# An antibody Fv against a Methanobrevibacter cyclophilin-like domain

A tryptophan stands out on this target's surface, met by loops from both antibody chains in the starting design. Around it lie an aromatic patch that includes a glutamate, and a polar stretch rich in asparagine and acidic residues. The target is a cyclophilin-like domain-containing protein from Methanobrevibacter, possibly just one domain of it. All structures and outcomes here are a model's predictions, plausible but untested by experiment.

Target sequence: MKVNDDVFDVELENNSATQELLKALEKSNVTVNATDYGNFEKVGDLGFSLPTNDENFNTSPGDIVLYQGNQISLFYDSHSWSYTKIGKIQNADSNQLKDILGTGDVVLELSLK

Starting Fv: VH: EVQLVESGGGLVQPGGSLRLSCAASGFTVKNSAISWVRQAPGKGLEWVATINGSGGNTYYLDSVKGRFTISRDSSKNTLYLQMNSLRAEDTAVYYCAPLDKLKGGYWGQGTLVTVSS VL: DIQMTQSPSSLSASVGDRVTITCKASQNINTVLAWYQQKPGKAPKTLIYLASKLHTGVPSRFSGSGSGTDFTLTISSLQPEDFATYFCLQQYTERWTFGQGTKVEIK

Predicted structure:
Amino acid sequence: MKVNDDVFDVELENNSATQELLKALEKSNVTVNATDYGNFEKVGDLGFSLPTNDENFNTSPGDIVLYQGNQISLFYDSHSWSYTKIGKIQNADSNQLKDILGTGDVVLELSLK
Amino acid sequence: EVQLVESGGGLVQPGGSLRLSCAASGFTVKNSAISWVRQAPGKGLEWVATINGSGGNTYYLDSVKGRFTISRDSSKNTLYLQMNSLRAEDTAVYYCAPLDKLKGGYWGQGTLVTVSS
Amino acid sequence: DIQMTQSPSSLSASVGDRVTITCKASQNINTVLAWYQQKPGKAPKTLIYLASKLHTGVPSRFSGSGSGTDFTLTISSLQPEDFATYFCLQQYTERWTFGQGTKVEIK
């Protein structure tokens, strides 16, 4: 995952959503224009729908989730809500993520290595 | 564009039942956090119930718990509120209201429920 | 549950006045707070979401601020159509909580 100009590795969950997401990424990169929600996540429209396996959980910095089947969120703080897990950013702590995400909109780019 | 049309309100006697409907367009009820909110005549707004996520977790105002059931039909993109054992204090206009993280919330026009002998 | 306390319960103001309404949460809700306007006999209308973002079509004289527990709705120059009741709402949890409302009346 690329957040503006910063590149991170993502450890994916193994579920129907991530399987369909991987198929989409084999065809092209996915760009998400994400806005801040609640000072704990950046959320944006995926541009297509994925299967959902929503569960309640408390998020942590670096969590990536699918919301409402058509939105991707990157968390930099915690929130208890119903989401489908997609993956987790590696090699970045909560302070680094908060600094990179800052205030305002970000551009998320999903790609295969 | 999001549109919400509540229906199913009417006059009912205490102890009776009604089922309210909220027909939605412009978002998917299946995956959304959606609530019922009510307003008694001359009173403020009061949250009644929420359904959240495709797993269908439900939450209720204490005074309606056990009497009201929030549910949805994904094939019709419609939210429901089944109201049983109705009381005079349940008299209100009932609204459905989704949470939308990107665009903010929306309201329908409401449906009036009157519980009177 | 999270309690929402609005102040004042009512106020009287003249056209052109600056009006400030506050809402206090009993615990941290980050910025997940909305403001609504309601006129008699009408459904509520969304003004502000995420504490400070204007909803589509809302005039720029409305503004919101705050985070955590203390939130403010400001009308910079009150217009005749702004006489209404205003509510705050937290949506940080699935169990939503409204403020009791603030009635804005013409002086």

Heavy and light chain residues carry the prefixes H: and L:, and target residues carry none. Numbering is sequential along each chain. Each candidate is built on, and compared with, the best design so far, called the incumbent.

## The loops around Trp81 and Gln68

The first candidate changes H:Ser32 to Arg, H:Asn57 to Asp, L:Leu50 to Phe and L:Glu94 to Met. The original residues respectively hydrogen-bond to Gln68, hydrogen-bond to Asn56, rest against Tyr37 and lie along Trp81. Predicted binding is greatly reduced, and the starting design stays. The model finds no reliable placement for the Fv, so the loss cannot be traced to a particular contact.

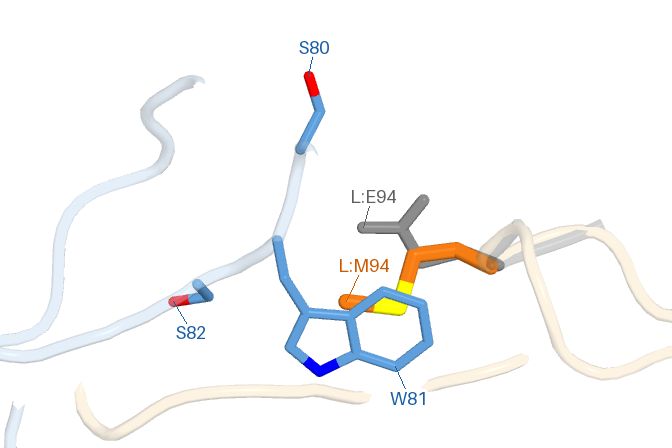
L:Glu94 to Met beside Ser80, Trp81 and Ser82, with the old side chain gray, the new one orange and target residues blue. The close-ups each come from a single predicted structure, whose polar contacts are dashed; the text follows the consensus of the predictions, so the two can differ.

Next come H:Asn31 to Tyr and L:Thr93 to Ile. The asparagine leans on Gln68 and hydrogen-bonds to its backbone, while the threonine only grazes Trp81. Predicted affinity falls steeply, and the binding geometry becomes uncertain. A tyrosine ring may be too large to reproduce the short amide's bond, though the isoleucine could also contribute.

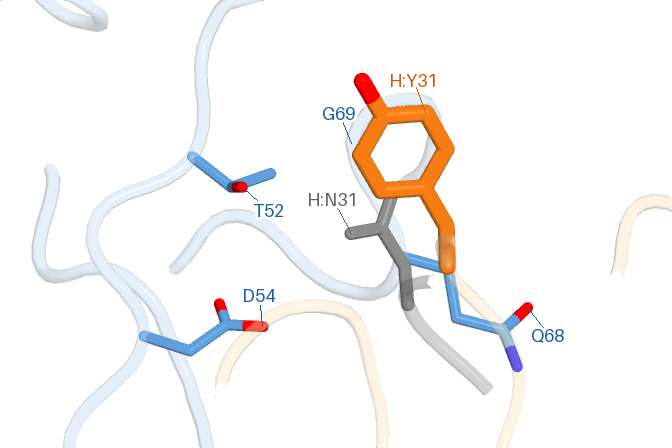
H:Asn31 to Tyr, overlaid on the incumbent's pose near Thr52, Asp54, Gln68 and Gly69.

In CDR-H2, H:Asn52 to Gln lengthens a residue that sits against Trp81, and H:Gly53 to Lys adds a side chain where the loop skims Asp54 and Ser82. Predicted binding is sharply reduced, with no dependable pose. Despite the nearby acid, there may be too little room for a lysine here.

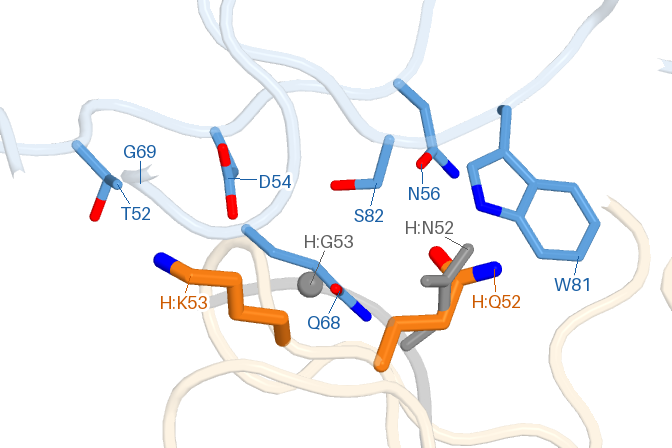
H:Gly53 to Lys and H:Asn52 to Gln, overlaid on the incumbent's pose near Asp54, Trp81 and Ser82.

## The aromatic patch and the polar flank

L:Thr31 to Val and L:Tyr92 to Phe each remove a hydroxyl. The threonine brushes Gly38 and Asn39; the tyrosine nestles against Phe40 and His79, and its backbone hydrogen-bonds to His79. Predicted affinity falls a long way, and the model cannot settle on a complex. The contacts do not explain this well, since phenylalanine keeps both ring and backbone.

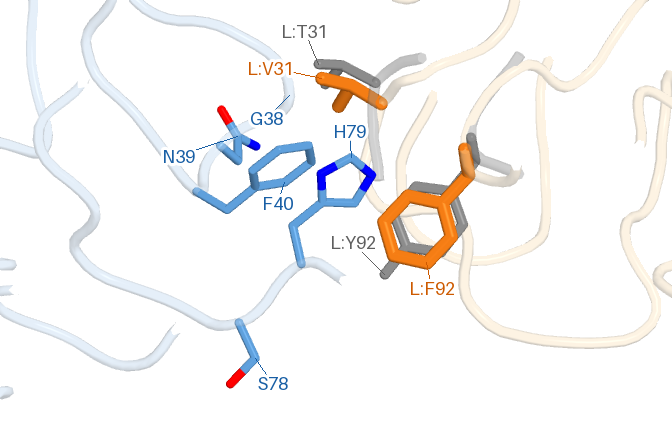
L:Tyr92 to Phe and L:Thr31 to Val, with Gly38, Asn39, Phe40 and His79.

H:Lys101 to Met is paired with L:Glu94 to Met, at the position beside Trp81. This CDR-H3 lysine lies against Tyr37, Glu41 and Tyr67, forms a salt bridge with Glu41 and hydrogen-bonds to Tyr83. Predicted binding is strongly reduced, and no trustworthy pose emerges. Methionine offers a similar nonpolar chain without the charged tip, which may leave Glu41 covered but unpartnered.

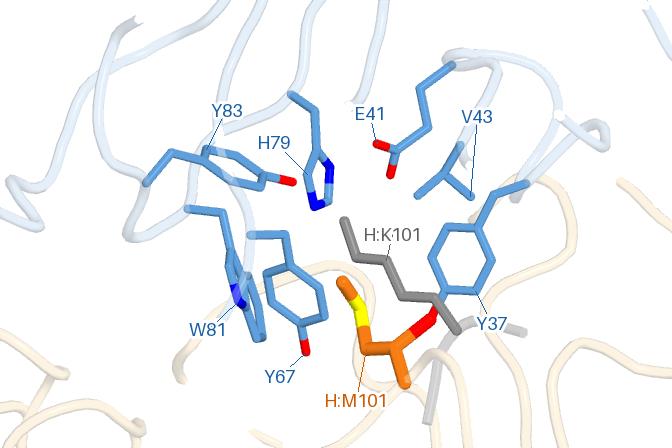
H:Lys101 to Met among Tyr37, Glu41, Tyr67 and Tyr83.

Another candidate combines H:Asn52 to Tyr, H:Ser54 to Thr, H:Asn57 to Leu and L:Thr93 to Leu. H:Asn52 contacts Trp81, which L:Thr93 just reaches; H:Ser54 hydrogen-bonds to Thr52 and Asp54, and H:Asn57 to Asn56. The result is a large fall in predicted affinity and an unresolved interface. Added bulk could crowd CDR-H2, and leucine cannot supply the bond to Asn56.

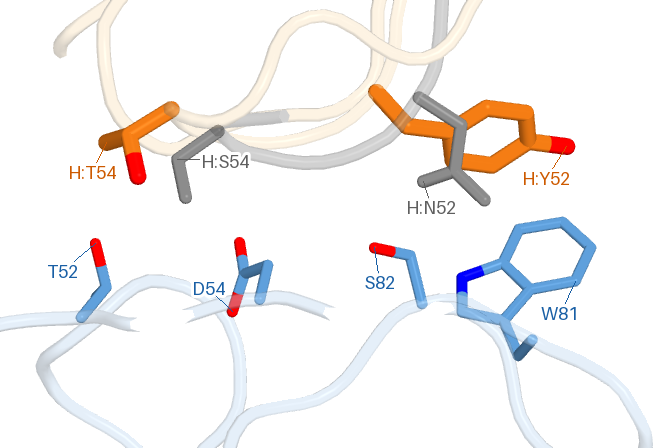
H:Ser54 to Thr and H:Asn52 to Tyr, overlaid on the incumbent's pose near Thr52, Asp54, Trp81 and Ser82.

H:Asn31 to His and H:Asn57 to Arg replace the amides that bond to the Gln68 backbone and to Asn56. Predicted binding is much reduced, and the placement is again doubtful. Both newcomers can hydrogen-bond, so their size or reach may be the difficulty.

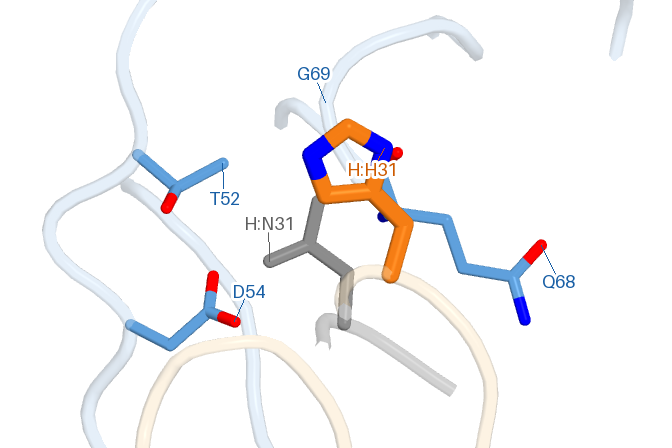
H:Asn31 to His, overlaid on the incumbent's pose near Thr52, Asp54, Gln68 and Gly69.

H:Lys101 to Met returns, now with L:Thr93 to Val. The lysine is Glu41's salt-bridge partner, and the threonine is a marginal neighbour of Trp81. Predicted affinity falls heavily, without a credible pose. Two different companion mutations giving the same outcome casts suspicion on the loss of lysine, though neither candidate isolates it.

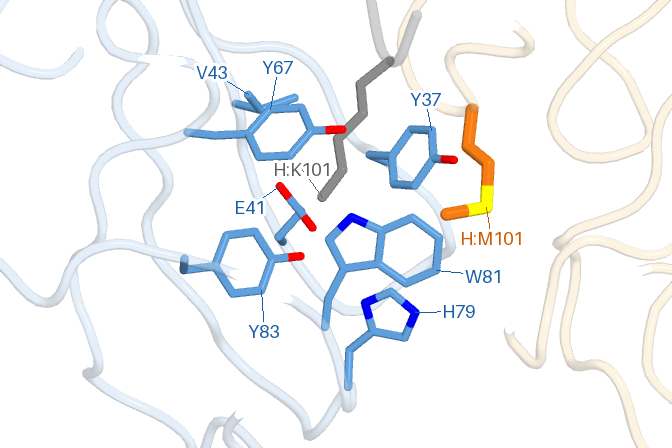
H:Lys101 to Met, overlaid on the incumbent's pose among Tyr37, Glu41, Tyr67 and Tyr83.

H:Asn52 to Asp puts a charge at the position against Trp81, while L:Thr31 to Leu enlarges the residue skirting Gly38 and Asn39. Predicted binding is reduced by a wide margin, and the model is unsure where the Fv sits. Aspartate is nearly asparagine's shape, so any harm from it probably comes from placing a carboxylate against the indole, near an already acidic surface.

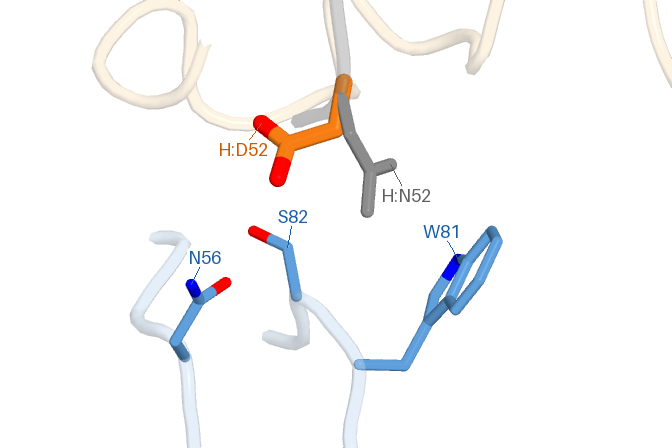
H:Asn52 to Asp, overlaid on the incumbent's pose near Asn56, Trp81 and Ser82.

The next mutations are H:Asn57 to Arg, H:Tyr59 to Trp, L:Thr31 to Ile and L:Leu50 to Glu. Both heavy chain residues hydrogen-bond to Asn56, the threonine lightly touches Gly38 and Asn39, and the leucine covers Tyr37. Predicted affinity falls drastically, leaving no interpretable contacts. Disturbing Asn56's partners could be costly, as could putting an acid against Tyr37, near Asp36.

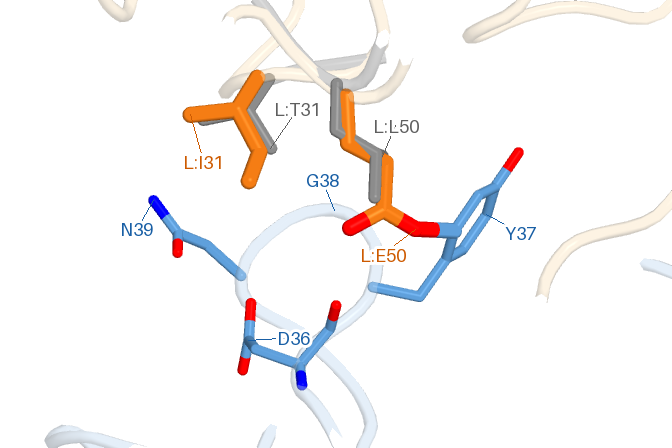
L:Leu50 to Glu and L:Thr31 to Ile beside Asp36, Tyr37, Gly38 and Asn39.

H:Lys101 to Arg keeps the positive charge facing Glu41, and L:Tyr92 to Ser removes the ring against Phe40 and His79. Predicted binding is severely reduced, with the pose in doubt. The broad guanidinium may fit poorly among the target's tyrosines, but losing the light chain ring could equally account for the result.

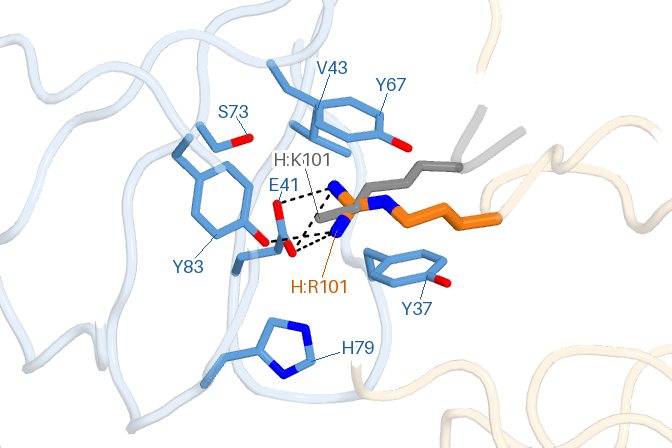
H:Lys101 to Arg among Tyr37, Glu41, Tyr67 and Tyr83.

## CDR-H2 along Asn53 to Asn56

This candidate carries H:Val29 to Ile, H:Asn52 to Ile, H:Gly55 to Lys and H:Asp100 to Met. H:Asn52 rests on Trp81 and H:Gly55 grazes Asp54; the other two have no persistent target contact. Predicted binding is improved, and the candidate becomes the incumbent with all four mutations.

H:Ile52 contacts both Trp81 and Ser82, while H:Lys55 hydrogen-bonds to Asn53 and forms a salt bridge with Glu55. H:Ile29 and H:Met100 remain out of contact. Elsewhere, H:Ser54 gains a bond to the Asp54 backbone and H:Leu102 reaches Gly44, while H:Ser32 loses its bond to Gln68 and H:Ala33 its contact with Trp81. A compact hydrophobe on the indole and a cation at the acidic flank are plausible reasons, though their shares cannot be separated.

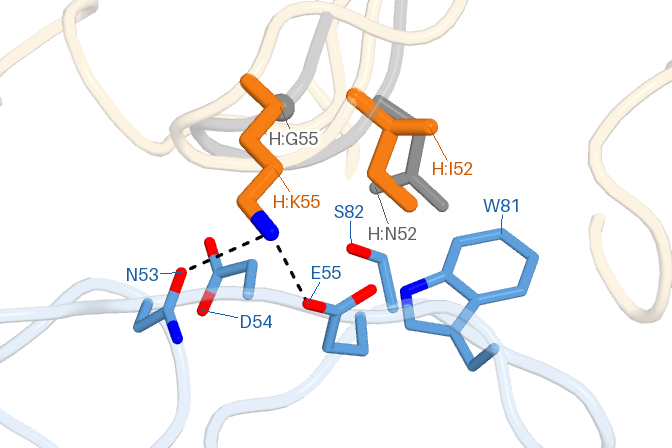
H:Asn52 to Ile and H:Gly55 to Lys, with Asn53, Asp54, Glu55, Trp81 and Ser82.

On this incumbent, H:Asn57 to Val and H:Tyr59 to Asn change both hydrogen-bond partners of Asn56. Predicted affinity falls, and neither mutation is kept. The valine makes only glancing contact with Asn56, and the new asparagine makes no lasting contact. Valine lacks a polar group and asparagine probably lacks tyrosine's reach, so the lost bonds are the likely cause.

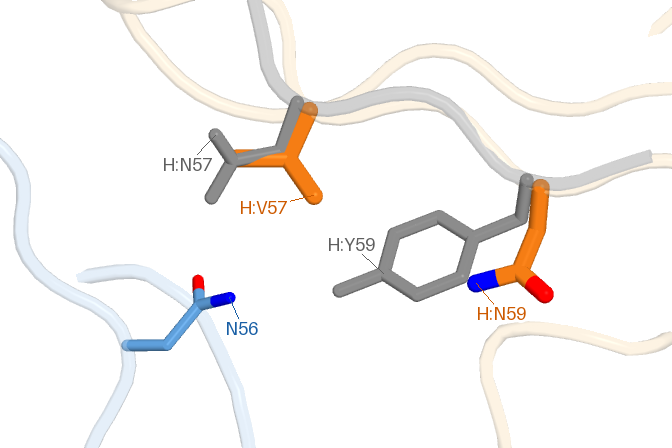
H:Asn57 to Val and H:Tyr59 to Asn beside Asn56.

## CDR-L1, CDR-H1 and their neighbouring loops

H:Ser32 to Ala trims a residue that now only brushes Gln68. It comes with L:Asn30 to Lys, where the asparagine touches Phe40 and hydrogen-bonds to the Gly38 backbone. Predicted affinity rises, and both mutations carry forward. H:Ala32 still brushes Gln68, and L:Lys30 keeps the Phe40 contact but not the hydrogen bond, while L:Thr31 settles against Gly38. The serine hydroxyl seems dispensable by now, and CDR-L1 may sit more snugly, although the contacts explain the gain only partly.

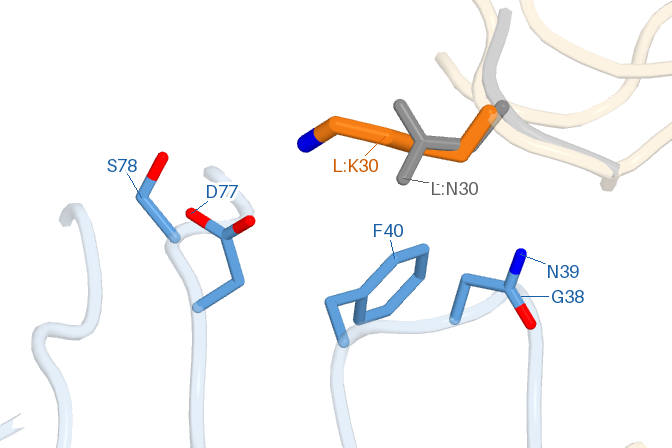
L:Asn30 to Lys near Gly38, Asn39, Phe40, Asp77 and Ser78.

H:Asn31 to Gln extends the residue resting on Gln68, and H:Ser54 to Arg replaces one that hugs Asp54, bonding through both side chain and backbone. Predicted binding is greatly reduced, so the incumbent stands. The glutamine keeps Gln68 and adds a hydrogen bond to Thr52. The arginine retains only its backbone bond to Asp54 and forms no salt bridge, while H:Lys55 loses Asn53. This spot appears to need serine's close fit more than a complementary charge.

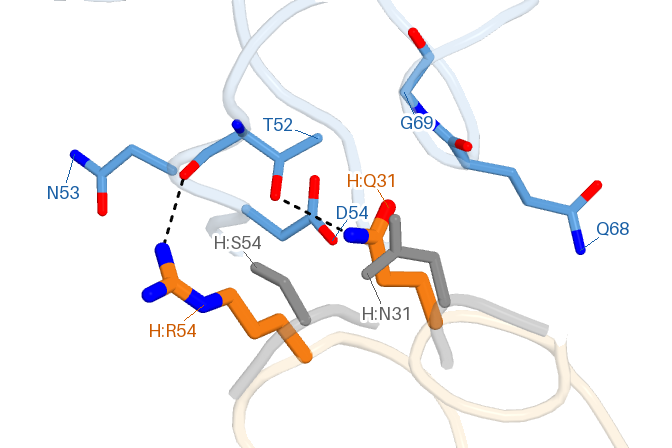
H:Asn31 to Gln and H:Ser54 to Arg, with Thr52, Asn53, Asp54 and Gln68.

H:Lys101 to Ala shortens the side chain that bonds to Glu41 and Tyr83, and L:Gln91 to Trp enlarges one at the fringe of Trp81. Predicted affinity falls sharply, and both are discarded. The alanine still touches Tyr37 and Tyr67, but the salt bridge and the Tyr83 bond are gone. L:Trp91 hydrogen-bonds to Tyr37 and the H:Asn31 backbone to Gln68, yet close contacts lapse between H:Leu99 and Trp81, L:Val32 and Tyr37, and H:Ser54 and Asp54. The missing lysine tip probably matters, and the bulky tryptophan may also displace its neighbours.

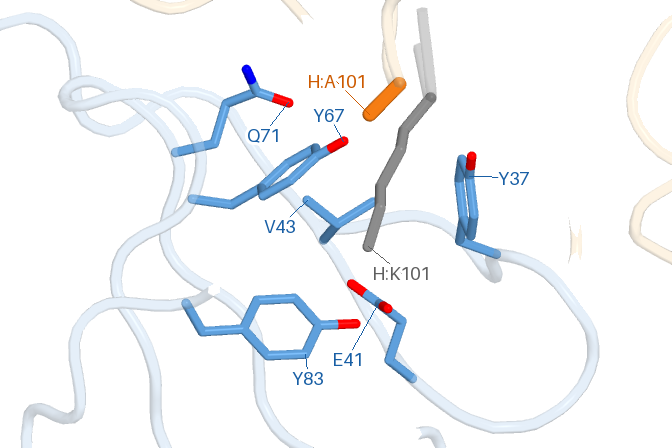
H:Lys101 to Ala among Tyr37, Glu41, Tyr67 and Tyr83.

H:Lys103 to Glu reverses a charge that has no regular target contact, and L:Lys30 to Gly removes the side chain lying against Phe40. Predicted binding is improved, and the candidate takes over as incumbent. H:Glu103 also stays clear of the target. L:Gly30 gives up Phe40 and just skims Gly38, but L:Thr31 now hydrogen-bonds to the Gly38 backbone through both its own backbone and its side chain. Glycine may let the loop draw closer, though an indirect effect of the glutamate cannot be excluded.

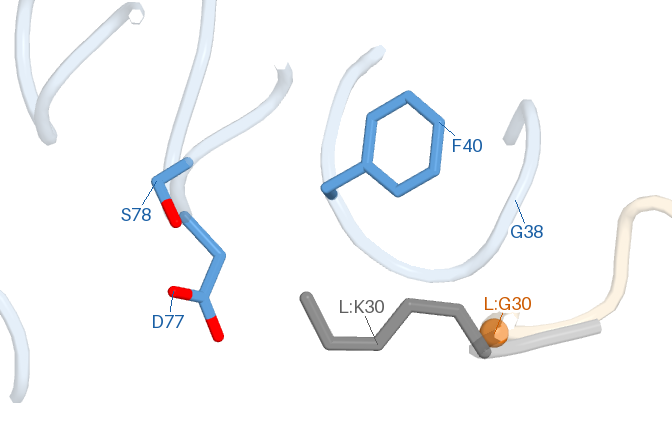
L:Lys30 to Gly near Gly38, Phe40, Asp77 and Ser78.

## What the target wants

That incumbent is the best design overall, with a confidently modelled interface and predicted binding greatly improved over the start. It carries H:Ile29, H:Ala32, H:Ile52, H:Lys55, H:Met100, H:Glu103 and L:Gly30.

Final Fv: VH: EVQLVESGGGLVQPGGSLRLSCAASGFTIKNAAISWVRQAPGKGLEWVATIIGSKGNTYYLDSVKGRFTISRDSSKNTLYLQMNSLRAEDTAVYYCAPLMKLEGGYWGQGTLVTVSS VL: DIQMTQSPSSLSASVGDRVTITCKASQNIGTVLAWYQQKPGKAPKTLIYLASKLHTGVPSRFSGSGSGTDFTLTISSLQPEDFATYFCLQQYTERWTFGQGTKVEIK

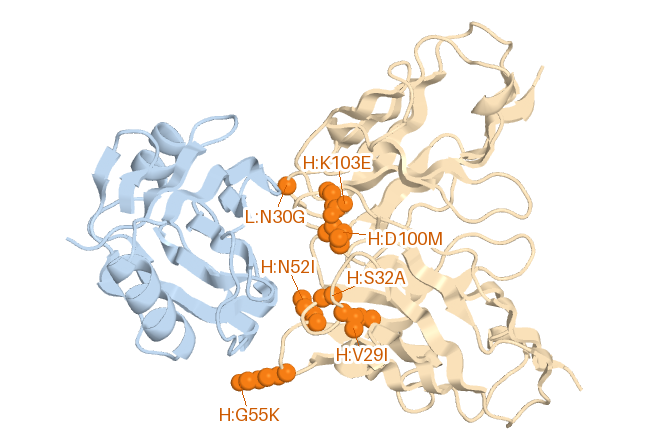
The whole final complex, with the target pale blue, the Fv pale orange and side chains that differ from the start as orange spheres.

Because mutations always came in groups, the preferences at single positions are inferences. The predictions favor lysine at H:101, with its chain against Tyr37 and Tyr67 and its tip meeting Glu41 and Tyr83. Around Trp81 they favor the compact hydrophobes H:Ile52 and H:Leu99, alongside L:Glu94. H:Leu102 covers Val43, Gly44 and Gln71, while L:Val32, L:Leu50 and the ring of L:Tyr92 cover the patch formed by Tyr37, Phe40 and His79.

At the edges, the predictions favor well-fitted polar groups: H:Ser54 for Thr52 and Asp54, H:Lys55 for Asn53 and Glu55, H:Asn57 and H:Tyr59 for Asn56, and H:Asn31 against Gln68. L:Thr31 bonds to the Gly38 backbone, with glycine before it at L:30.

They disfavor replacing H:Lys101, even with arginine, and enlarging H:Asn31, H:Gly53 or H:Ser54. Also best avoided, on these predictions, are an acid or a long or aromatic side chain at H:52, the loss of Asn56's hydrogen-bond partners, and a purely hydrophobic residue at L:31.